The target was an Fe2OG dioxygenase domain-containing protein from a eukaryote.

Target sequence: MAPRSKPKSKHSKSQSADPSSLKTLAKTPQRPNWPTLTPLVPTLDLTVTTLLRNQILLIPNFFTTTLCRTYTTFLSTLPLATTPGKPKRGEAVRVNDRFQVHDPTFAQMLWTQTSLQELVTHFESPSIWGGEVLGLNPNIRVYRYRPGQFFDKHYDESNQLNVGEPSIGAKTTWTLLIYLSRCEGGQTVFYPEGPKNGPIPEPIVAEVEPGLALLHRHGDDCLLHEGREVKGGEKWVLRSDLVVKR

Starting minibinder sequence: MTLEEALEAAFKEAFGDDADARAKIRITSPGRPPLTLPVRKGPDDDVFEAARERVREDEDEVQITIRIFAKDPDDGTRTAVARRITVRFKREEE

Predicted starting complex, target first:
Amino acid sequence: MAPRSKPKSKHSKSQSADPSSLKTLAKTPQRPNWPTLTPLVPTLDLTVTTLLRNQILLIPNFFTTTLCRTYTTFLSTLPLATTPGKPKRGEAVRVNDRFQVHDPTFAQMLWTQTSLQELVTHFESPSIWGGEVLGLNPNIRVYRYRPGQFFDKHYDESNQLNVGEPSIGAKTTWTLLIYLSRCEGGQTVFYPEGPKNGPIPEPIVAEVEPGLALLHRHGDDCLLHEGREVKGGEKWVLRSDLVVKR
Amino acid sequence: MTLEEALEAAFKEAFGDDADARAKIRITSPGRPPLTLPVRKGPDDDVFEAARERVREDEDEVQITIRIFAKDPDDGTRTAVARRITVRFKREEE
């Protein structure tokens, strides 16, 4: 064996603290190849229905039946995760399959390529949005409820975030749900508060219809609500939120 | 039941003995703006004091809604669950 040359040794100094912190490579989920947002009903043919004044709005046929089928077919290919078997204490019981991605591009597409921006911007009482509307929450959530699955009574809460270039401080104020399928059961049900000494108001029921968009105020003014148990078929929901300037 | 006992019971039911529990207590009373206070490990003296002040101003009863907030670790959705407490208070006794 050939001998190796010896390396020179140097006086050791106080060694720097062992910075063995390896940066963990961030694993960023791939942006889904969302189907194009066509075909759509023309904006002039859409009606915004007030289910509860200043609280709950419906837009029937926001997605066409064709677009709903395109989307549910595509969403079925996504890696949905079933909720953990045991909810944390203090959480509403939530049993569904779900997928989440941070996708500002899709949020922008959903905002600008559907009738949503026009309908929200030209709404008769825009102060109800809680500020200057900037668009949709880039946190895109997809939910599937199979028979027996549900989301128990809860309130939706506001998130703070930054949007745009340059970055603008923003917050969420309204939940946007887009129903993509027909199912038995699965209604979104709201429970208004009644007068202090009066009768408890009847629950307000939003039926699940393909292509229906539901907007409801969330945060401090949110109504208690639930997703009732699905009895048959599958309930598919695409969720974002309205975002307003802080 | 005292207001403090009712608040402790609601927290215990929702969070048990979870030392990492986080919440906001939203206290509403008639004719007054809602008051929201952060709570990290269950109700503390500040929460009890704020609630007692509102109960005292409504001598017959006050409705207190405790909203306990959670953030879903997988999808980032922020939610709350609520426990409504009606505290009935009698005026002073002779």
């Amino acid at each position: 064996m050939a001998p190796r040359s010896k390396p020179k040794s140097k006086h050791s100094k106080s060694q720097s603290a062992d910075p063995s912190s390896l940066k963990t490579l961030a694993k960023t989920p791939q942006r889904p190849n969302w189907p194009t947002l066509t075909p759509l009903v023309p904006t002039l043919d859409l009606t915004v229905t007030t289910l509860l004044r200043n609280q709950i709005l419906l837009i029937p046929n926001f997605f066409t039946t064709t677009l709903c089928r395109t989307y549910t077919t595509f969403l079925s290919t996504l890696p949905l995760a079933t909720t953990p078997g045991k909810p944390k204490r203090g959480e509403a019981v939530r049993v569904n399959d779900r997928f989440q991605v941070h996708d500002p591009t899709f949020a922008q597409m959903l905002w600008t390529q559907t009738s949503l921006q026009e309908l929200v911007t030209h709404f008769e009482s825009p102060s109800i949005w809680g500020g200057e509307v900037l668009g949709l929450n880039p946190n895109i959530r997809v939910y599937r409820y199979r028979p027996g699955q549900f989301f128990d009574k809860h309130y939706d809460e506001s998130n703070q975030l930054n949007v745009g270039e340059p970055s603008i401080g923003a917050k969420t104020t309204w939940t946007l749900l887009i129903y993509l399928s027909r199912c038995e059961g699965g209604q979104t049900v709201f429970y208004p508060e009644g007068p202090k000494n009066g009768p408890i108001p009847e629950p307000i029921v939003a039926e699940v219809e393909p292509g229906l968009a539901l907007l409801h105020r969330h945060g401090d003014d949110c109504l208690l609500h639930e997703g009732r148990e699905v009895k048959g078929g599958e309930k598919w929901v695409l969720r974002s939120d309205l975002v307003v300037k802080r | 039941m005292t207001l403090e006992e009712a608040l402790e019971a609601a927290f215990k039911e929702a969070f048990g003995d979870d030392a990492d529990a986080r919440a906001k207590i939203r206290i509403t009373s008639p004719g007054r703006p809602p008051l929201t206070l952060p709570v990290r490990k269950g109700p503390d003296d500040d929460v009890f004091e704020a609630a007692r002040e509102r109960v005292r101003e409504d001598e017959d009863e006050v409705q207190i809604t405790i909203r306990i907030f959670a953030k879903d670790p997988d999808d980032g959705t922020r939610t709350a669950v609520a426990r409504r407490i009606t505290v009935r208070f009698k005026r002073e006794e002779e």

All structures and changes in binding described here came from computation, not measurement.

## Round 1: Ala80Leu

Binder Ala80, in the fourth strand, shared a backbone hydrogen bond with target Tyr155 and lay against target Glu157. Replacing it with leucine was predicted to weaken binding greatly. The variant could not be placed reliably on the target. Backbone pairing holds the chains close together, so there may have been no room for the larger side chain.

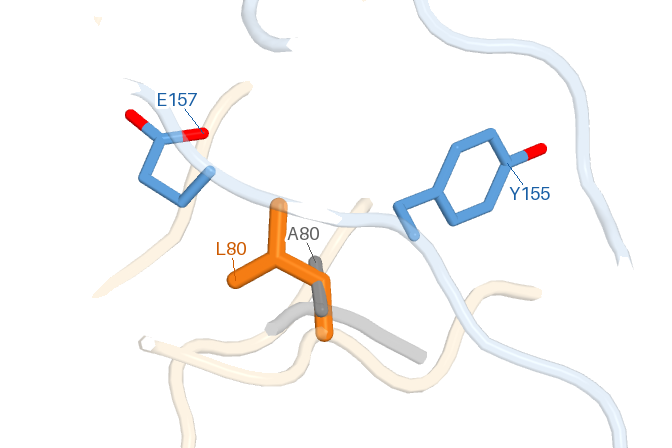
Ala80Leu near target Tyr155 and Glu157, with the old side chain gray, the new one orange and target residues blue. The close-ups each come from a single predicted structure, whose polar contacts are dashed; the text counts only contacts that most of the models share.

## Round 2: Ala70Ser and Asp75Glu

Binder Ala70 rested against target Glu91. The binder's loop residue Asp75 formed salt bridges with target Arg94 and Arg98, packed against Gln100 and Arg141, and hydrogen-bonded to Tyr143 and, through its backbone, Asn139. The double replacement ranked far worse, and its docking was uncertain. Glutamate kept the charge but may have carried it too far out, although the serine could also have been responsible.

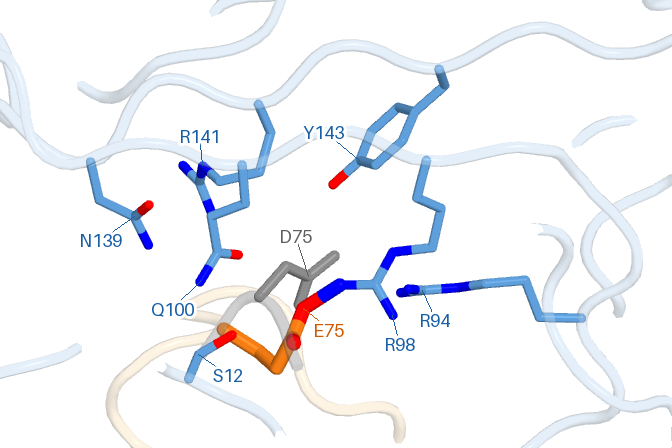
Asp75Glu with target residues including Arg94, Arg98, Arg141 and Tyr143.

## Round 3: Asp72Glu and Ala82Met

Binder Asp72, in the third strand, also paired with target Arg94 and Arg98, while binder Ala82 sat in a loop against target Tyr155. Computed binding fell sharply, with no dependable arrangement of the complex. Both side chains had grown, and either might have outgrown its site.

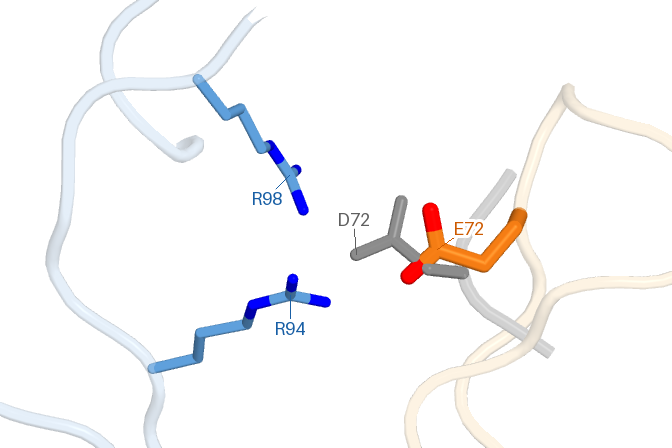
Asp72Glu overlaid on the earlier design's pose, beside target Arg94 and Arg98.

## Round 4: Arg78Lys and Val81Thr

In the binder's fourth strand, Arg78 paired its backbone with target Glu157 and packed against Glu157 and Asn159, while Val81 touched target Gly90 and Ala92. The variant ranked better and became the parent sequence.

Lys78 kept the arginine's contacts. Thr81 retained the packing, reached target Glu91 and hydrogen-bonded to the Gly90 backbone. Threonine offers a hydroxyl on a valine-like shape, which plausibly suited this exposed backbone, though neither replacement was tested alone. Elsewhere, binder Arg26 gained a salt bridge to target Glu193 as binder Arg84 lost one, and binder Arg67 traded its bonds to target Glu157 and Gly219 for one to the Asp220 backbone.

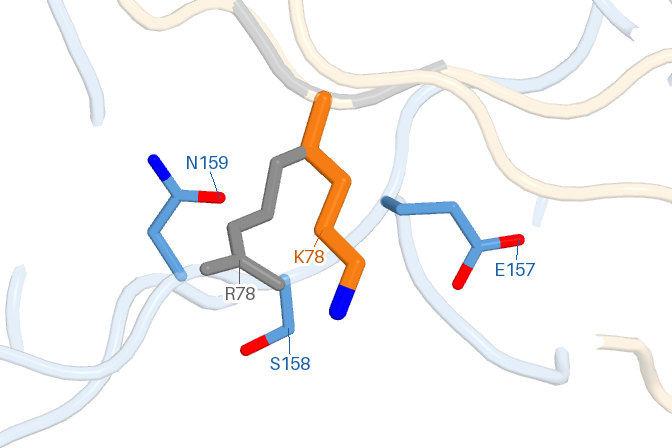
Arg78Lys alongside target Glu157, Ser158 and Asn159.

## Round 5: Asp75Trp

Tryptophan replaced binder Asp75, the partner of target Arg94, Arg98 and Tyr143. This was predicted to weaken binding severely, and the binder's position became unclear. A bulky neutral ring could not form the salt bridges and probably fitted this polar site poorly.

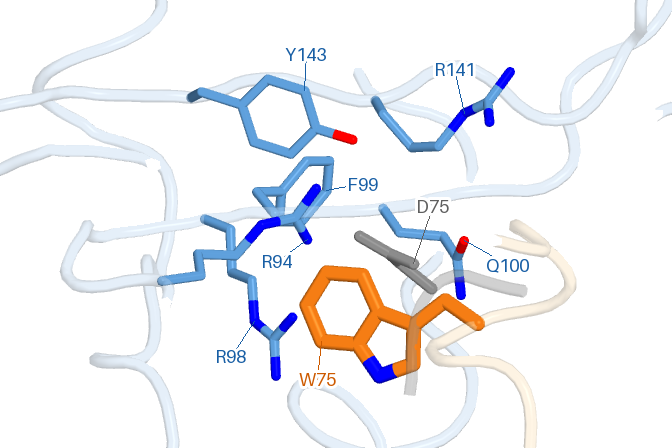
Asp75Trp among target residues including Arg94, Arg98, Gln100 and Tyr143.

## Round 6: Ile68Leu and Ala82Gly

Binder Ile68, in the third strand, packed against target Gly90, and binder Ala82 against target Tyr155. Computed binding rose substantially, and both replacements joined the parent sequence.

Leu68 only grazed target Arg89 and Gly90, and Gly82 hardly reached Tyr155, so local contacts did not explain the gain. Farther away, binder Arg26 added a salt bridge to target Asp221, and binder Arg84 bonded to the target Gly194 backbone. Less bulk or more flexibility at position 82 may have let the binder settle differently, but the leucine's share was unknown.

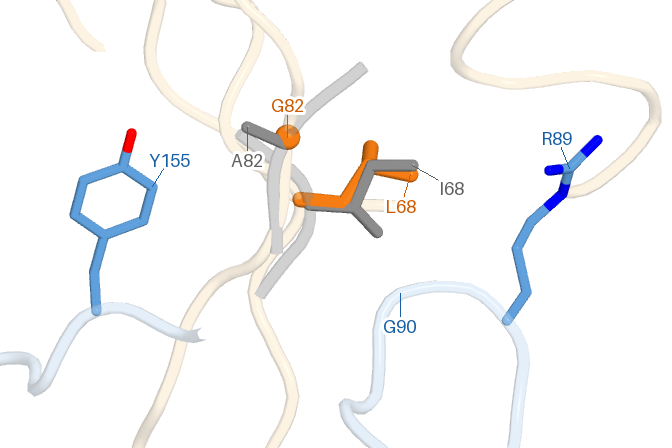
Ile68Leu and Ala82Gly with target Arg89, Gly90 and Tyr155.

## Round 7: Ala70Thr and Asp72Phe

Binder Ala70 and Asp72 both lay near target Glu91, an unfavorable like-charge neighbor for the aspartate, which nevertheless bridged to target Arg94 and Arg98. The pair ranked far below the parent sequence.

Thr70 still touched Glu91, and Phe72 packed against target Glu91, Arg94 and Phe151. The salt bridges from position 72 were gone, however, and binder Asp75 lost its bridge to Arg98. Added packing and relief from repulsion apparently could not make up for them.

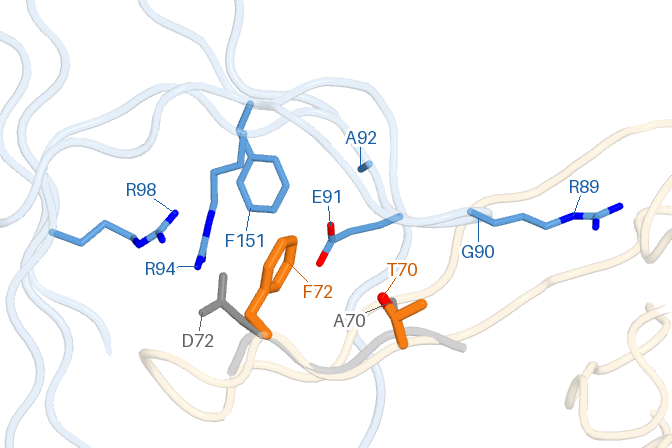
Ala70Thr and Asp72Phe with target residues including Glu91, Arg94, Arg98 and Phe151.

## Round 8: Ala70Phe and Asp75Ser

These replacements altered binder Ala70, against target Glu91, and binder Asp75, against the target's arginine cluster. Computed binding dropped steeply, and no trustworthy complex emerged. Serine lacked the charge to pair with the arginines, and phenylalanine may separately have crowded Glu91.

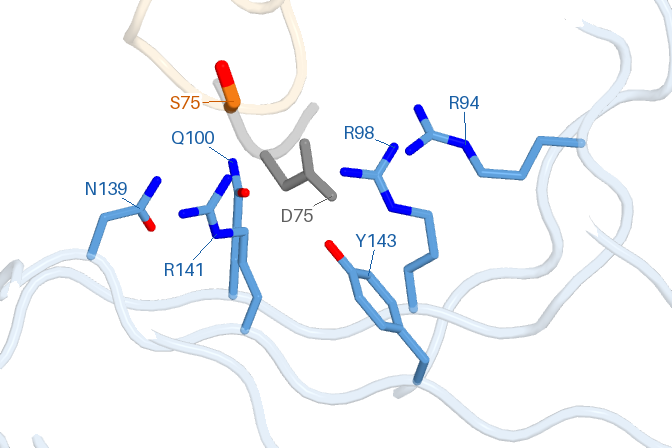
Asp75Ser with target residues including Arg94, Arg98, Asn139 and Tyr143.

## Round 9: Asp75Arg

Binder Asp75, salt-bridged to target Arg94 and Arg98, became an arginine itself. The variant ranked far worse and had no well-defined placement. A long, positive side chain would probably be repelled by a site lined with target Arg94, Arg98 and Arg141.

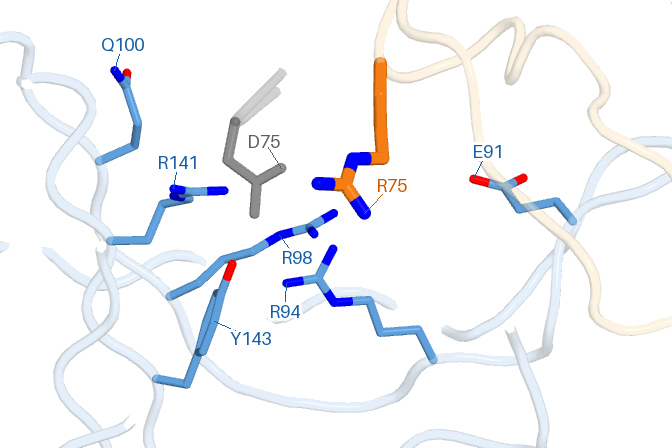
Asp75Arg superimposed on the earlier design's pose, near target Arg94, Arg98 and Arg141.

## Round 10: Arg26Leu and Asp72Thr

From the first strand, binder Arg26 formed salt bridges with target Glu193 and Asp221 and a hydrogen bond to the Asp220 backbone. Binder Asp72 engaged target Arg94 and Arg98. Replacing both was predicted to weaken binding greatly, leaving the docking unresolved. Charge pairing had been removed from separate patches, and either loss might have sufficed.

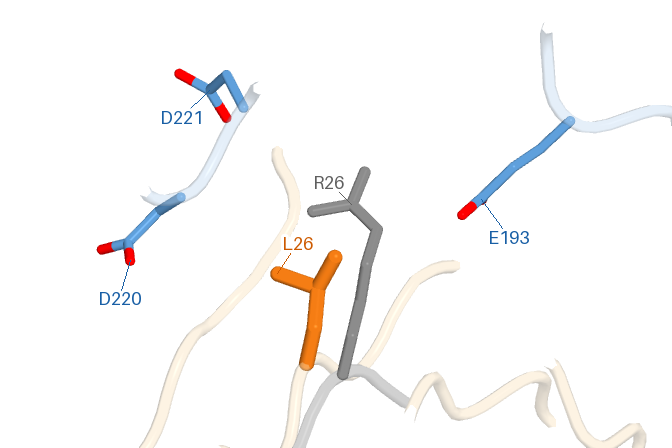
Arg26Leu beside target Glu193, Asp220 and Asp221.

## Round 11: Ala70Asn and Asp75Asn

Asparagine replaced both binder Ala70, next to target Glu91, and binder Asp75, next to target Arg94 and Arg98. Computed binding went far down, and the modelled arrangement was unreliable. Asparagine has nearly aspartate's shape, which suggested that charge mattered at position 75, although the change at 70 clouded that reading.

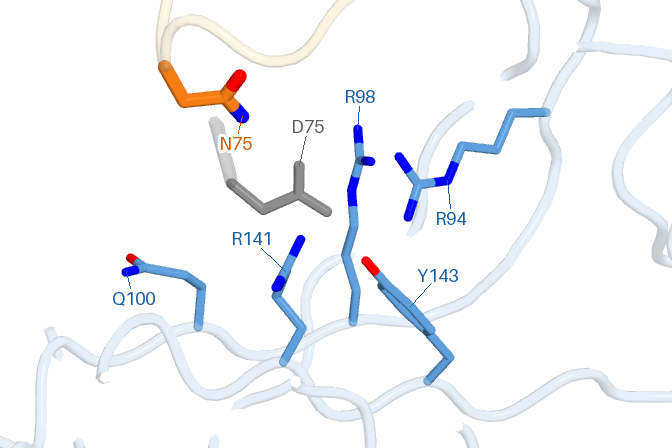
Asp75Asn laid over the earlier design's pose, with target residues including Arg94, Arg98 and Tyr143.

## Round 12: Asp75Gln

Glutamine alone was tried in place of binder Asp75, with its salt bridges and its hydrogen bond to target Tyr143. It ranked much worse, without a credible docked structure. Hydrogen-bonding ability was apparently not enough: like the other replacements here, glutamine failed to supply a negative charge on a short side chain.

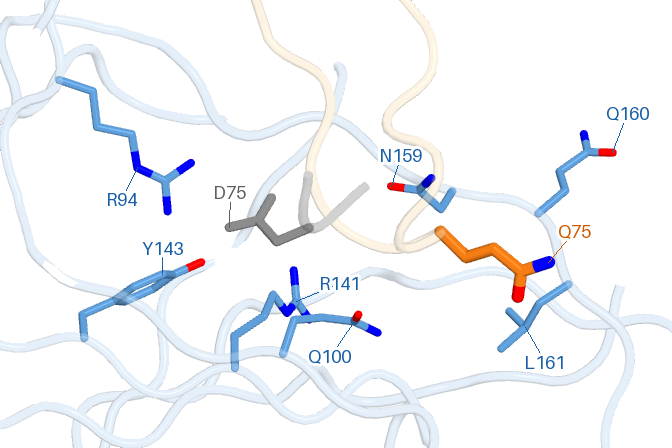
Asp75Gln overlaid on the earlier design's pose, with target residues including Arg94, Gln100, Arg141 and Tyr143.

## Round 13: Arg67Ser and Asp72Tyr

Binder Arg67, in the third strand, lay on target Tyr155 and bonded to the Asp220 backbone, while binder Asp72 paired with target Arg94 and Arg98. The combination was predicted to weaken binding drastically, and the binder's location was left in doubt. Serine probably lacked arginine's reach, and tyrosine lacked aspartate's charge, but their effects could not be separated.

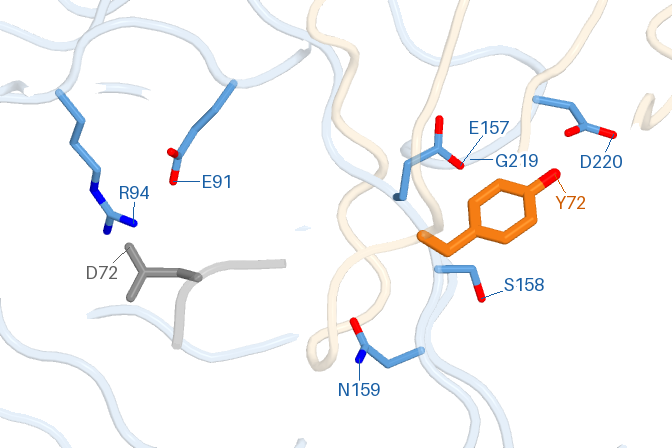
Asp72Tyr superimposed on the earlier design's pose, with target residues including Glu91, Arg94 and Glu157.

## Round 14: Ala14Ser

Binder Ala14, in the first helix, just brushed target Arg89. With serine there, computed binding was essentially unchanged, and the parent sequence was kept. Ser14 hydrogen-bonded to Arg89 through its backbone, which required no hydroxyl. This peripheral position seemed to accept either small residue.

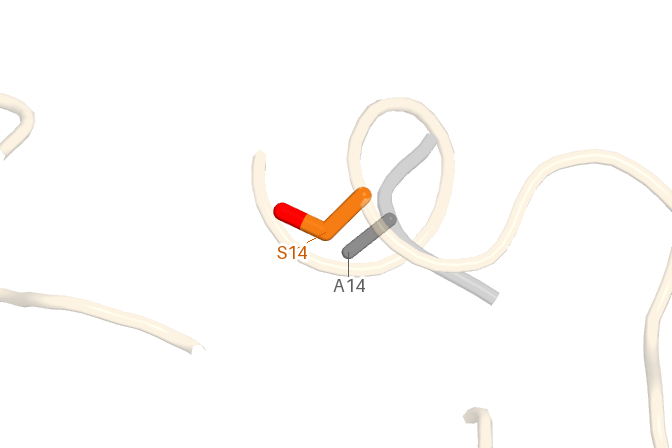
Ala14Ser, with no target residue close enough to be drawn.

## Round 15: Gln63Asp and Thr65Phe

In the binder's third strand, Gln63 packed against target Lys196, and Thr65 made glancing contact with target Tyr155. The variant ranked far worse.

Asp63 gained a salt bridge to Lys196, Phe65 only skimmed target Glu193, and binder Arg84 lost its bond to the target Gly194 backbone. Other backbone bonds appeared, so the contacts did not readily explain the drop. Aspartate's poor suitability for strands, or a large ring left with little to pack against, may have contributed.

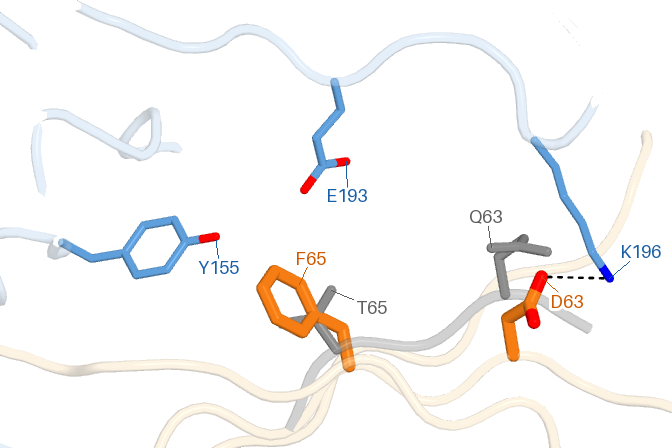
Gln63Asp and Thr65Phe with target Tyr155, Glu193 and Lys196.

## Round 16: Glu13Ala and Arg26Leu

Binder Glu13, in the first helix, scarcely contacted target Arg89, whereas binder Arg26 engaged target Glu193, Asp220 and Asp221. Computed binding fell heavily, and no convincing placement was found. Arg26Leu was the likelier cause, since leucine could make none of those polar bonds and had also featured in round 10, but it was never tested alone.

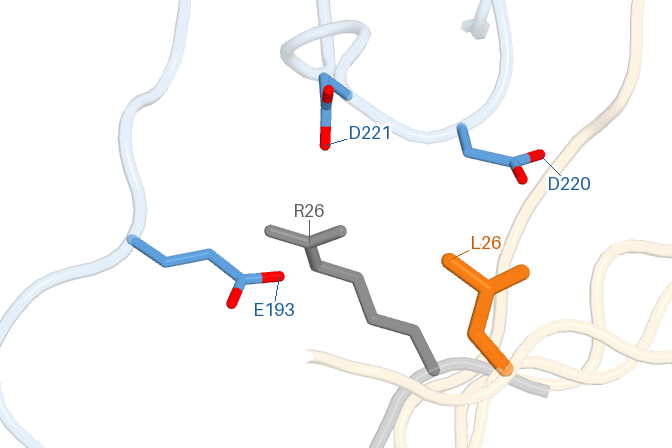
Arg26Leu with target Glu193, Asp220 and Asp221.

## Round 17: Thr28Ile

Binder Thr28 sat in a loop, only just within reach of target Glu193. Isoleucine was predicted to strengthen binding and was carried into the parent sequence.

Ile28 packed against target Glu193 and Lys196, probably using its larger nonpolar surface to cover the carbon stems of these charged residues. Nearby, binder Glu61 exchanged its salt bridge with Lys196 for hydrogen bonds to Lys196 and Asn197, and binder Gln63 bonded to the target Asn197 backbone.

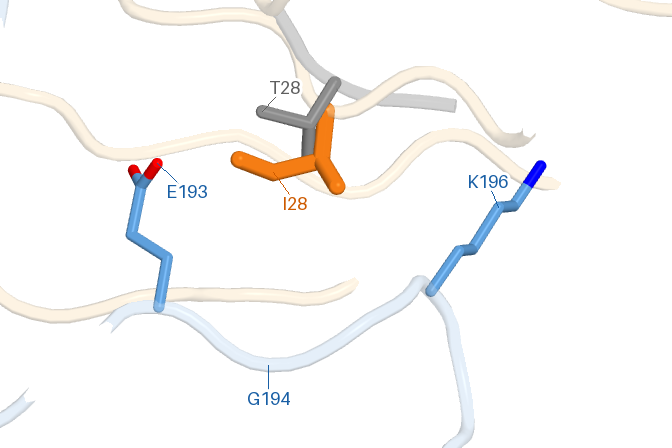
Thr28Ile next to target Glu193, Gly194 and Lys196.

## Round 18: Pro30Asp and Thr65Ile

The binder's loop residue Pro30 rested on target Lys196, and binder Thr65 lightly touched target Tyr155. The variant ranked about level with the parent sequence and was not adopted.

Asp30 hydrogen-bonded to target Asn197, but binder Glu61 and Gln63 lost their bonds to that residue, so the exchange may have cancelled out. Ile65 made only marginal contact with target Tyr155 and Glu193.

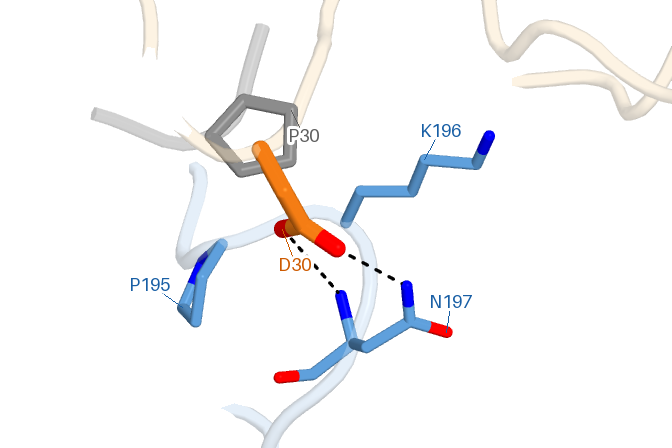
Pro30Asp near target Pro195, Lys196 and Asn197.

## The final design

The best design came from round 17. It carried Thr28Ile, Ile68Leu, Arg78Lys, Val81Thr and Ala82Gly, ranked far better than the start, and had a confidently predicted interface.

Final sequence: MTLEEALEAAFKEAFGDDADARAKIRIISPGRPPLTLPVRKGPDDDVFEAARERVREDEDEVQITIRLFAKDPDDGTKTATGRRITVRFKREEE

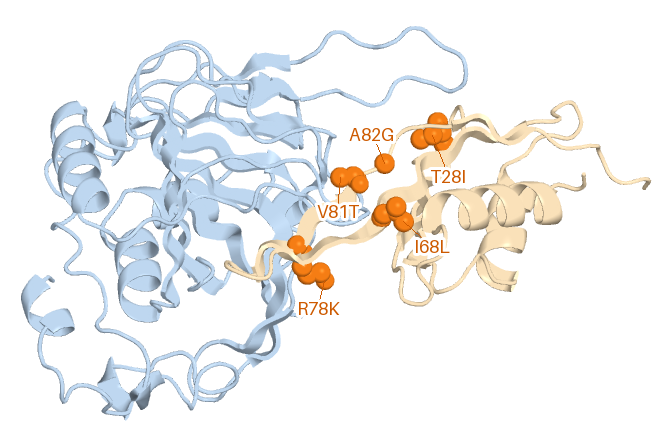
The final complex, with the target pale blue, the binder pale orange and side chains that differ from the start as orange spheres.

## What the target wants

The predictions favored short acidic side chains facing target Arg94 and Arg98. Aspartate at binder position 75 had the clearest support, as tryptophan, arginine and glutamine each ranked far worse on their own. Asp72 also appeared important, though it was only replaced in pairs. At the acidic patch of target Glu193, Asp220 and Asp221, the predictions favored keeping the long, positive binder Arg26 and Arg67, again on evidence from paired replacements.

Binder Lys78 and Ala80 paired their backbones with target Glu157 and Tyr155. This stretch favored a small residue at 80, and the better-ranked designs had threonine at 81, bonding to the target Gly90 backbone, and glycine at 82 together with leucine at 68. At binder position 28, nonpolar isoleucine was favored against target Glu193 and Lys196.

The predictions argued against neutralizing, reversing or lengthening the key aspartates and against adding bulk at binder position 80. Alanine remained the safest choice at 70, although it was never changed alone. Extra polar bonds at the edges, from binder positions 14, 30 or 63, came with no predicted gain in the variants tried.